The starting design was an antibody Fv, a heavy and a light variable domain, set against the small subunit of acetolactate synthase isozyme 2 from Marinobacter, or possibly one domain of it. Nothing was measured in the lab: the structures were predicted, and each effect was called from the modelled interface.

Target: MNQVIPSSTTTSNRHVLHCRMQSEPAGLERLCRVVRVRGFRIAGMSVESSGEHFDIALTLEGSRSISMLQSQLLKLHTVGEVVLGAQQARSVA

Starting design: VH: EVQLQQSGAELVRAGSSVKMSCKASGYTFTSYIINWVKQRPGQGLEWIGYIYADNGVAKYNEKFKGKTTLTVDKSSSTAYMQLRSLTSEDSAVYFCARRSWLGKKPPLEYWGQGTTLTVSS VL: DIQMTQTTSSLSASLGDRVTISCRASQDIGKNLNWYQQKPDGTVKLLIYYASKLHSGVPSRFSGSGSGTDYSLTISNLEQEDIATYFCQQTFYLPYTFGGGTKLEIK

Computed backbone of the complex, before any changes:
Amino acid sequence: MNQVIPSSTTTSNRHVLHCRMQSEPAGLERLCRVVRVRGFRIAGMSVESSGEHFDIALTLEGSRSISMLQSQLLKLHTVGEVVLGAQQARSVA
Amino acid sequence: EVQLQQSGAELVRAGSSVKMSCKASGYTFTSYIINWVKQRPGQGLEWIGYIYADNGVAKYNEKFKGKTTLTVDKSSSTAYMQLRSLTSEDSAVYFCARRSWLGKKPPLEYWGQGTTLTVSS
Amino acid sequence: DIQMTQTTSSLSASLGDRVTISCRASQDIGKNLNWYQQKPDGTVKLLIYYASKLHSGVPSRFSGSGSGTDYSLTISNLEQEDIATYFCQQTFYLPYTFGGGTKLEIK
């Protein structure tokens, strides 16, 4: 049943993606669905509520095009400033 | 008409701090991001960071973390950049530039005129 | 950090010429590539965004192309007002990074 624990499945691409979205019902669920539909696994997620917006950081695993994911997320008219950065996970005082 | 008016040239001593301004007009200030960019004479452009005008959340180029603080004053539609512990390496022209944070909008579509900073020993 | 390379730092051409300025990213940036013009007086304006989209008010003689890591700006029918330095910029990875610039002069 268990097909394989591939030794090489996650070595190529681990990403930290940041974005902002307008706070709306089911908005986070829709964002996560786009990520999953594009073939990425969410390994971590943080959400900060900031007035009428969410500031979101996602740790993603996947070997598919991260630039295509960014393009798809930007099609959500409540989502913006979708960028990649490893250094943004640093804790703040 | 969208306009970003930056504060005037500064001549300051090494080791001190300076705070320069970028006053926005002609649009809804809180709907946009203000970016800051450094240009040393005869050199290219470096991105310093940006700040959301609605809540003051900022993101920095790691190279400028500890050197810079970005803030906004919504009541005056003004963004500020403070540079501390100044050295001759900080002598440059500093630009502010606006972009929308939503969707696939043009990045850095309106720029201020720049503020020249000269750091003297 | 993503390095943006403009291998030609200075370019000289005649009025009416077609010139092409190249820009290479150190990794795929998904067409998140912008072109800026800086005039001799220091003023900066956006020309092209998302690799090929012409910004409002920019003459149609400017065009951009490319994908992945390789991008270019083409200026056709070169005019005197095109004397400037041209910078590429990627906006996919933080920190945002610029190319070193290509200075265009009219001979």
């Amino acid at each position: 049943m268990n097909q394989v624990i591939p030794s090489s499945t996650t070595t190529s691409n681990r990403h930290v993606l940041h974005c902002r979205m307008q706070s709306e019902p089911a908005g986070l669920e829709r964002l996560c669905r786009v990520v999953r539909v594009r073939g990425f696994r969410i390994a971590g997620m943080s959400v900060e509520s900031s007035g009428e917006h969410f500031d979101i950081a996602l740790t993603l695993e996947g070997s598919r095009s991260i630039s295509m994911l960014q393009s798809q997320l930007l099609k959500l008219h409540t989502v913006g400033e979708v960028v990649l950065g490893a250094q943004q996970a640093r804790s703040v005082a | 008409e969208v306009q970003l008016q930056q504060s005037g040239a500064e001549l300051v001593r090494a080791g001190s701090s300076v705070k320069m301004s970028c006053k926005a007009s002609g649009y809804t200030f809180t709907s946009y991001i203000i970016n800051w960019v450094k240009q040393r004479p005869g050199q290219g452009l470096e991105w310093i960071g940006y700040i959301y005008a609605d809540n003051g959340v900022a993101k920095y180029n790691e190279k400028f973390k500890g050197k810079t603080t970005l803030t906004v004053d919504k009541s005056s539609s003004t963004a500020y950049m403070q540079l501390r512990s100044l050295t001759s390496e900080d002598s440059a022209v500093y630009f502010c530039a606006r972009r929308s944070w939503l969707g696939k909008k043009p990045p850095l579509e309106y720029w201020g005129q720049g503020t020249t900073l000269t750091v003297s020993s | 950090d993503i390095q943006m390379t403009q291998t030609t730092s200075s370019l000289s051409a005649s009025l009416g010429d077609r010139v092409t300025i190249s820009c290479r990213a150190s990794q795929d940036i998904g067409k998140n590539l912008n072109w800026y013009q800086q005039k001799p007086d220091g003023t900066v304006k956006l020309l092209i965004y998302y690799a090929s989209k012409l910004h409002s008010g920019v003459p149609s003689r400017f065009s951009g192309s490319g994908s992945g890591t390789d991008y270019s700006l083409t200026i056709s029918n070169l005019e005197q007002e095109d004397i400037a330095t041209y910078f590429c910029q990627q906006t996919f990875y933080l920190p945002y990074t610029f190319g070193g610039g290509t200075k265009l002069e009219i001979k």

Numbering runs sequentially along each chain, with no antibody scheme. Binder residues are marked heavy or light, and the rest belong to the target.

The heavy chain sat on the target's strands. Heavy D54 formed a salt bridge with R20, while heavy Y52 and heavy W101 rested against that same arginine. Nearby, E81 made a salt bridge with heavy R99 and hydrogen bonds with heavy Y50 and light Y96. The light chain's CDR-L3 loop lay along V83 and L84, bonding backbone to backbone with L84, and light D28 and light N32 hydrogen-bonded to S67 and Q70 on a helix.

The first mutant was heavy W101F, and its predicted grip on the target loosened. This CDR-H3 tryptophan had spread across R20, M21, Q22, H53 and G80. Phenylalanine kept most of that but lost Q22 and a backbone hydrogen bond with E81, and heavy L102 slipped off T78. Heavy Y52 gained a bond to E81, but the smaller ring probably covered this broad patch less well.

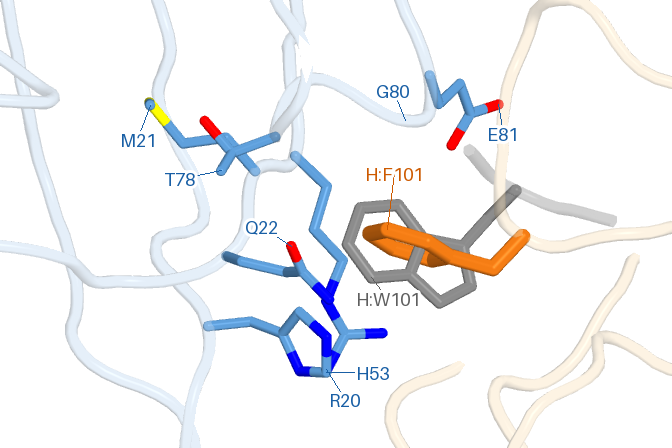
Heavy W101F among R20, M21, Q22 and H53, with the old side chain gray, the new one orange and the target's residues blue. Each close-up shows one of several predicted models, with close polar atoms joined by dashes; the text counts only contacts that most of the models share.

Engineered together into the starting design, heavy Y52F, heavy K59D and light F92L loosened predicted binding sharply. The mutant had no reliable placement on the target. It had removed a hydroxyl from the ring on R20, reversed a charge near H18 and shrunk the side chain against I66, S67, Q70 and L84, so the blame could not be assigned.

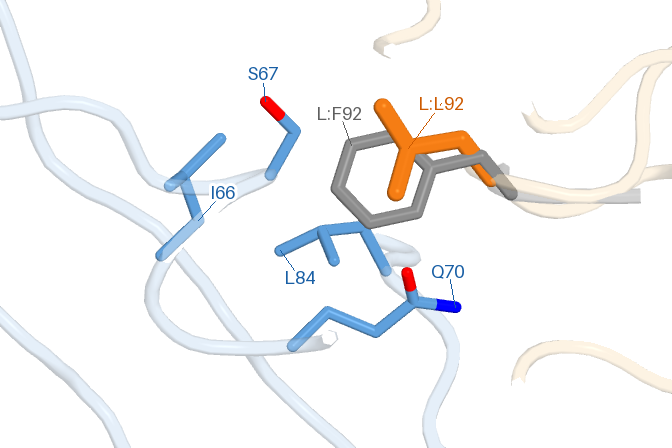
Light F92L overlaid on the earlier pose, beside I66, S67, Q70 and L84.

Heavy G103P with light Y93S severely compromised predicted affinity. The glycine had only grazed L74, V79 and G80, while the tyrosine had leaned on L84. Proline may have constrained CDR-H3, or serine may have left L84 exposed, but no dependable structure emerged to tell these apart.

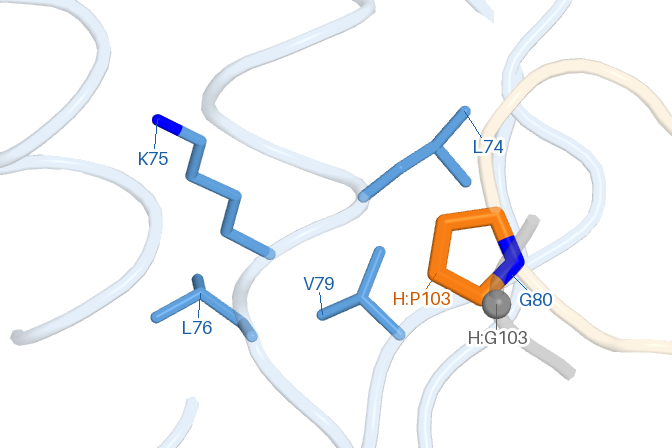
Heavy G103P overlaid on the earlier pose, near L74, V79 and G80.

With light Y50L and light L94K, the modelled grip became far looser, and the position of the binder was uncertain. Light Y50 had hardly reached S71, whereas light L94 had sat on V83 and bonded to the backbone of L84. A charge on that greasy patch was the likelier culprit, though it was not tested alone.

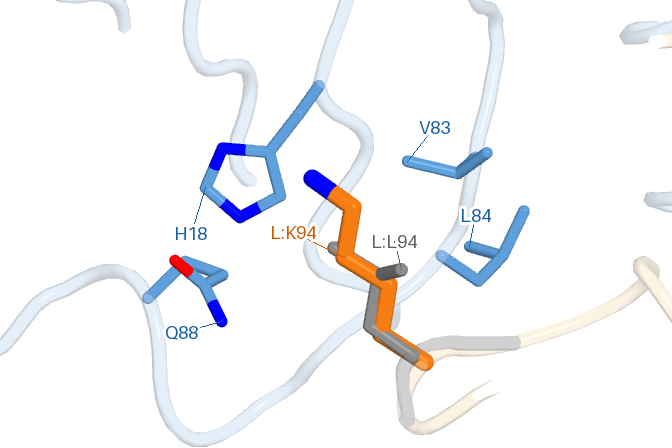
Light L94K overlaid on the earlier pose, next to V83 and L84.

Introduced by itself, heavy Y52S greatly loosened predicted binding, leaving no trustworthy pose. An aromatic ring makes a good resting surface for arginine, and serine was presumably too short to offer R20 anything similar.

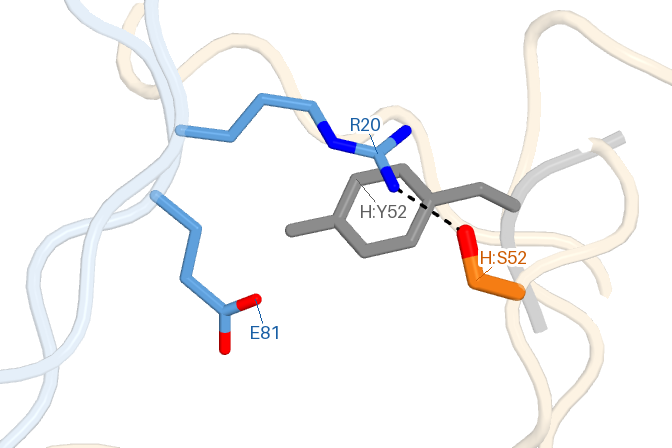
Heavy Y52S with R20 and E81.

The heavy Y50R change boosted predicted affinity. The CDR-H2 tyrosine had touched E81 and hydrogen-bonded to it, and arginine replaced that with a salt bridge. Heavy Y52 also came to lean on E81 and bond to it. A full positive charge appeared to suit the glutamate better than a hydroxyl, and this mutant became the best design so far.

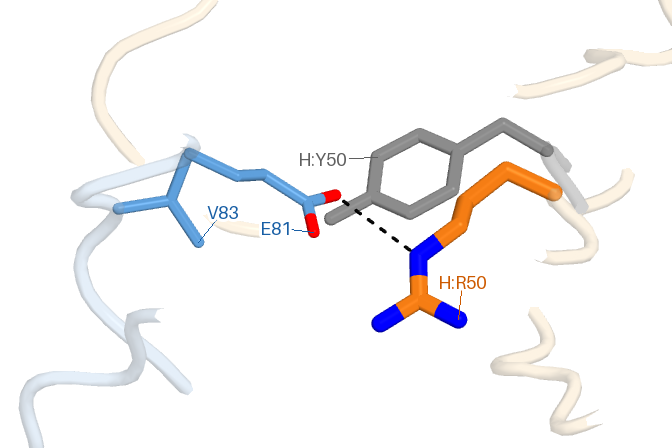
Heavy Y50R beside E81 and V83.

On that new background, the computed grip of the light F92H mutant loosened drastically, with no convincing fit to the target. Phenylalanine had nestled among I66, S67, Q70 and L84. Histidine keeps a ring but is much more polar, which probably sat badly beside isoleucine and leucine.

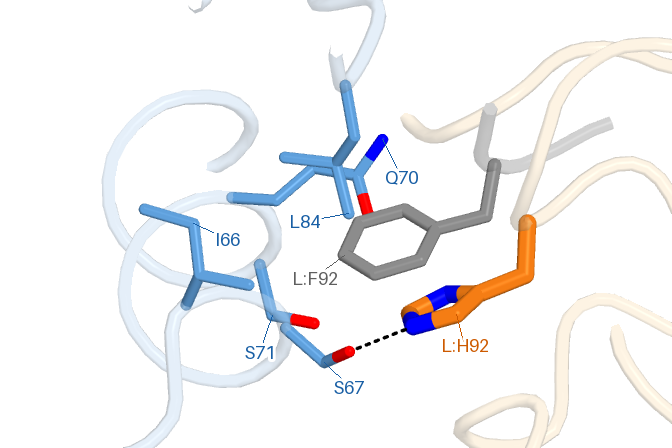
Light F92H among I66, S67, Q70 and L84.

Built into the best design so far, heavy R50S and light L94F loosened modelled binding by a wide margin. Serine could not make the salt bridge to E81, and phenylalanine brought extra bulk to V83. Either might have done the damage, and the pose was too uncertain to say.

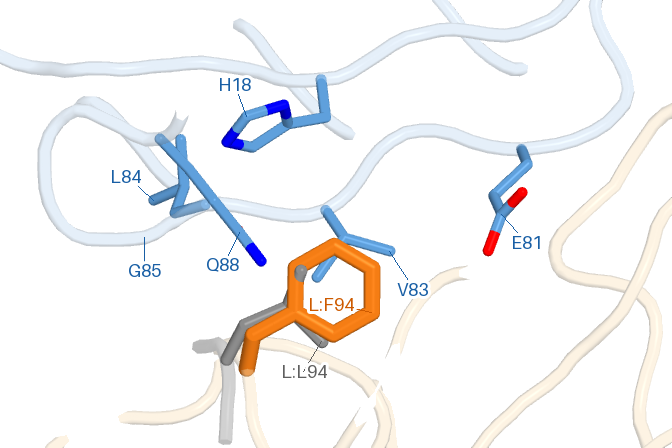
Light L94F near V83, L84 and G85.

Combining heavy Y52T, light F92Y and light Y96F badly compromised predicted affinity and gave no credible complex. Threonine removed the ring that had met R20 and E81, echoing the serine result. The other changes added a hydroxyl near I66 and L84 and removed one near V83, with effects that could not be separated.

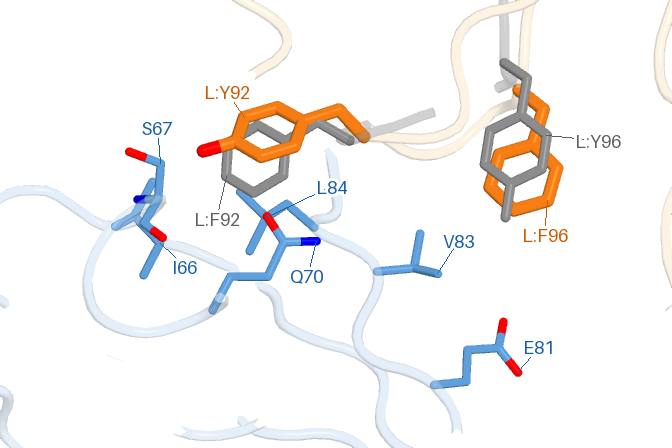
Light F92Y and light Y96F with I66, Q70, V83 and L84.

The mutant carrying heavy Y52F, heavy R99Y and light G30R had a much looser predicted grip and no settled pose. By then heavy R99 only brushed E81, as light G30 did S67. Phenylalanine could not keep the hydrogen bond from heavy Y52 to E81, but the two bulky newcomers may equally have crowded the interface.

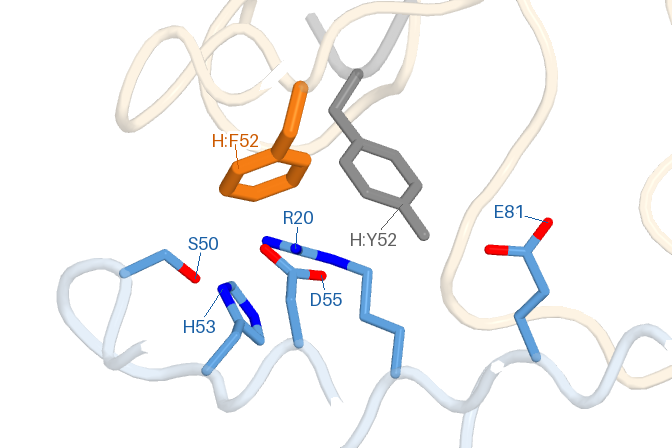
Heavy Y52F near R20 and E81.

Placed in the best design so far, light D28Y loosened predicted binding considerably. The CDR-L1 aspartate had hydrogen-bonded to S67, while tyrosine merely lay against it, and heavy Y52 stopped leaning on E81. The serine seemed to prefer a small polar partner, although these modest shifts did not fully explain so large a drop.

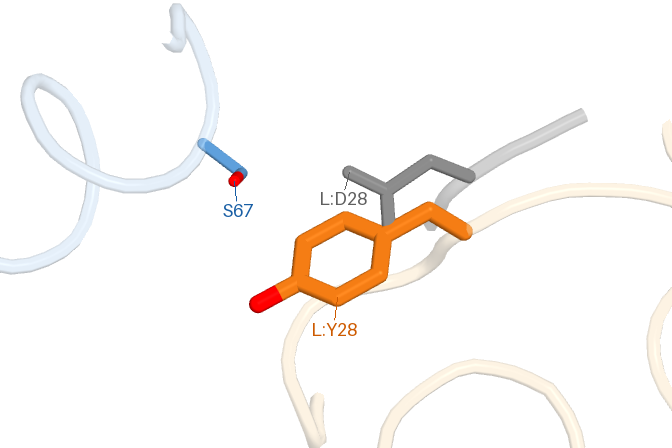
Light D28Y beside S67.

The light Y93L change compromised predicted affinity. Tyrosine had rested on L84 and Q87, but the binder now took a different pose, with leucine against Q70 and L74. The ring may have helped hold CDR-L3 in register along the strand.

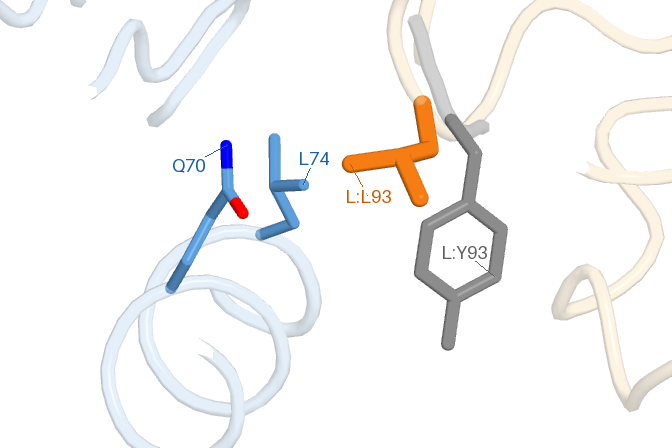
Light Y93L with Q70 and L74, the old binder overlaid on the new pose.

With heavy R50Q, heavy D54N and light F92G, the expected grip loosened steeply, and the binder could not be placed with confidence. The amides neutralized the charges that had paired with E81 and R20, and glycine stripped away the side chain on I66 and L84. Each was a plausible cause.

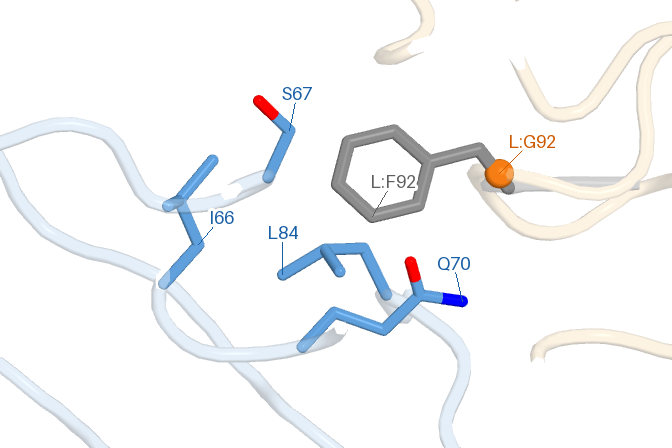
Light F92G overlaid on the earlier pose, near I66, Q70 and L84.

Engineered into the best design so far, heavy G103K and light Y96F tightened predicted binding. Where glycine had scarcely met the target, lysine lay along L74 and K75 and hydrogen-bonded to the backbone of L74. Lysine suits such a spot, since it can reach an exposed carbonyl at a helix end. Light F96 stayed on V83, and light L94 picked up G85. In exchange, heavy W101 lost G80 and its backbone bond with E81, and heavy Y52 no longer leaned on E81. The lysine offered the more obvious explanation, but neither change was isolated, and both were carried forward.

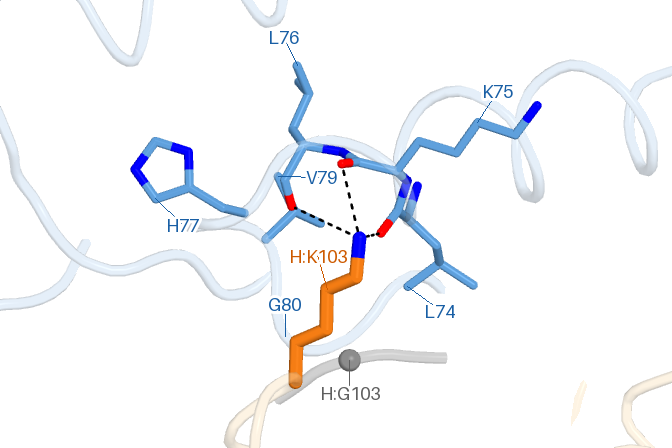
Heavy G103K alongside L74 and K75.

Next came light Y93W, whose modelled grip loosened. Tryptophan kept L84 and Q87 and added I66, while light L94 settled onto L84 as well. The contacts did not explain the decline, a reminder that touching more of the target need not help.

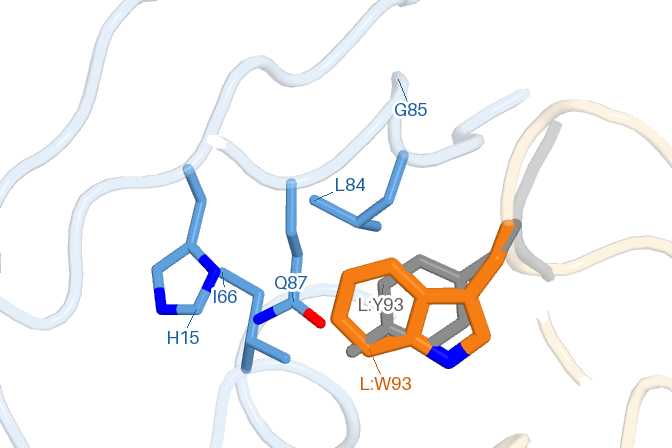
Light Y93W with I66, L84 and Q87.

Added as a pair, heavy D54G and light Y93R loosened predicted binding dramatically, and no reliable pose remained. Glycine gave up the salt bridge to R20, and arginine put a charge where a ring had covered L84. Both may have contributed.

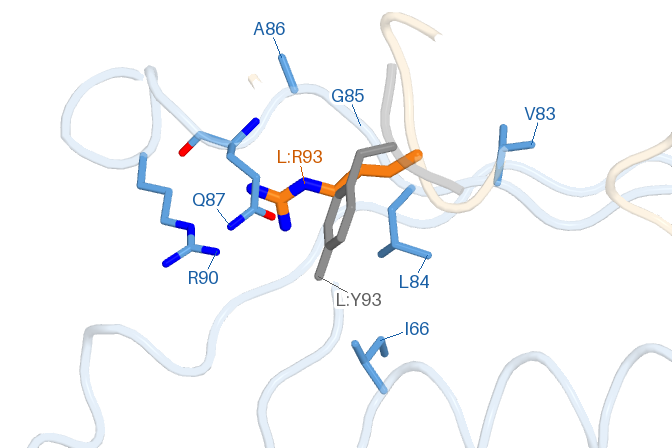
Light Y93R overlaid on the earlier pose, near L84 and Q87.

Heavy I33A, heavy L108S and light F92L together boosted predicted affinity. Heavy I33 had only skimmed E81, and neither the alanine nor either residue at heavy 108 made lasting contact. Light L92 kept Q70, L84 and the backbone bond with L84 but let go of I66 and S67, and light L94 lost G85. These contacts did not account for the gain. They did show that leucine could serve at light 92, despite its presence in an earlier losing mutant. All three changes were kept.

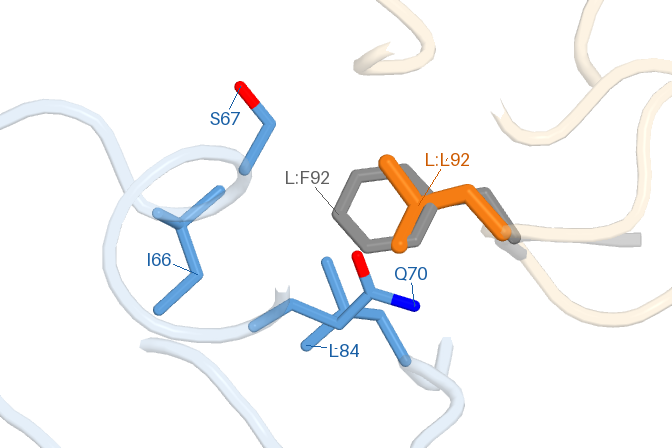
Light F92L with I66, S67, Q70 and L84.

That mutant was the best overall, carrying heavy I33A, Y50R, G103K and L108S and light F92L and Y96F. Its interface was modelled with confidence, and it was predicted to bind far better than the starting design.

Final design: VH: EVQLQQSGAELVRAGSSVKMSCKASGYTFTSYAINWVKQRPGQGLEWIGRIYADNGVAKYNEKFKGKTTLTVDKSSSTAYMQLRSLTSEDSAVYFCARRSWLKKKPPSEYWGQGTTLTVSS VL: DIQMTQTTSSLSASLGDRVTISCRASQDIGKNLNWYQQKPDGTVKLLIYYASKLHSGVPSRFSGSGSGTDYSLTISNLEQEDIATYFCQQTLYLPFTFGGGTKLEIK

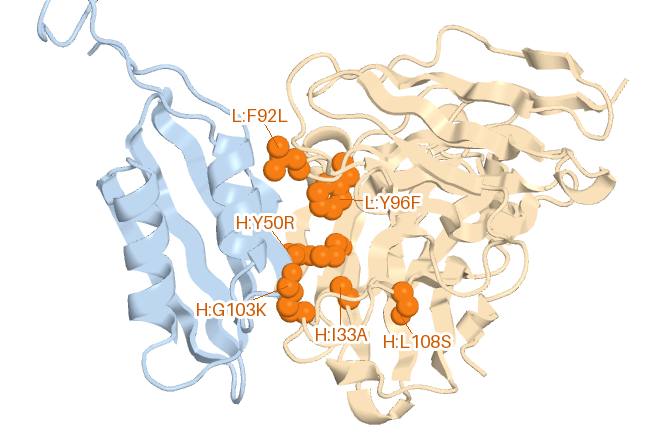
The final complex, with the target pale blue, the binder pale orange and the side chains that differ from the start as orange spheres.

For this target, the predictions favored opposite charges facing E81 and R20, supplied by arginine at heavy 50 and aspartate at heavy 54, although the aspartate was never changed alone. They also favored large aromatics around R20, with tyrosine at heavy 52 and tryptophan at heavy 101. Along V83 and L84, they favored a largely nonpolar CDR-L3 bonded to the target's backbone: leucine or phenylalanine at light 92, tyrosine at light 93, leucine at light 94 and an aromatic ring at light 96. The helix was best met with polar groups, namely light D28 at S67, light N32 at Q70 and probably heavy K103 at the backbone of L74.

The changes to avoid, on these predictions, were smaller side chains at heavy 52 or 101, histidine at light 92, tyrosine at light 28, and leucine or tryptophan at light 93. Removing either salt bridge or putting charges into CDR-L3 also looked risky, though that evidence came only from combined changes.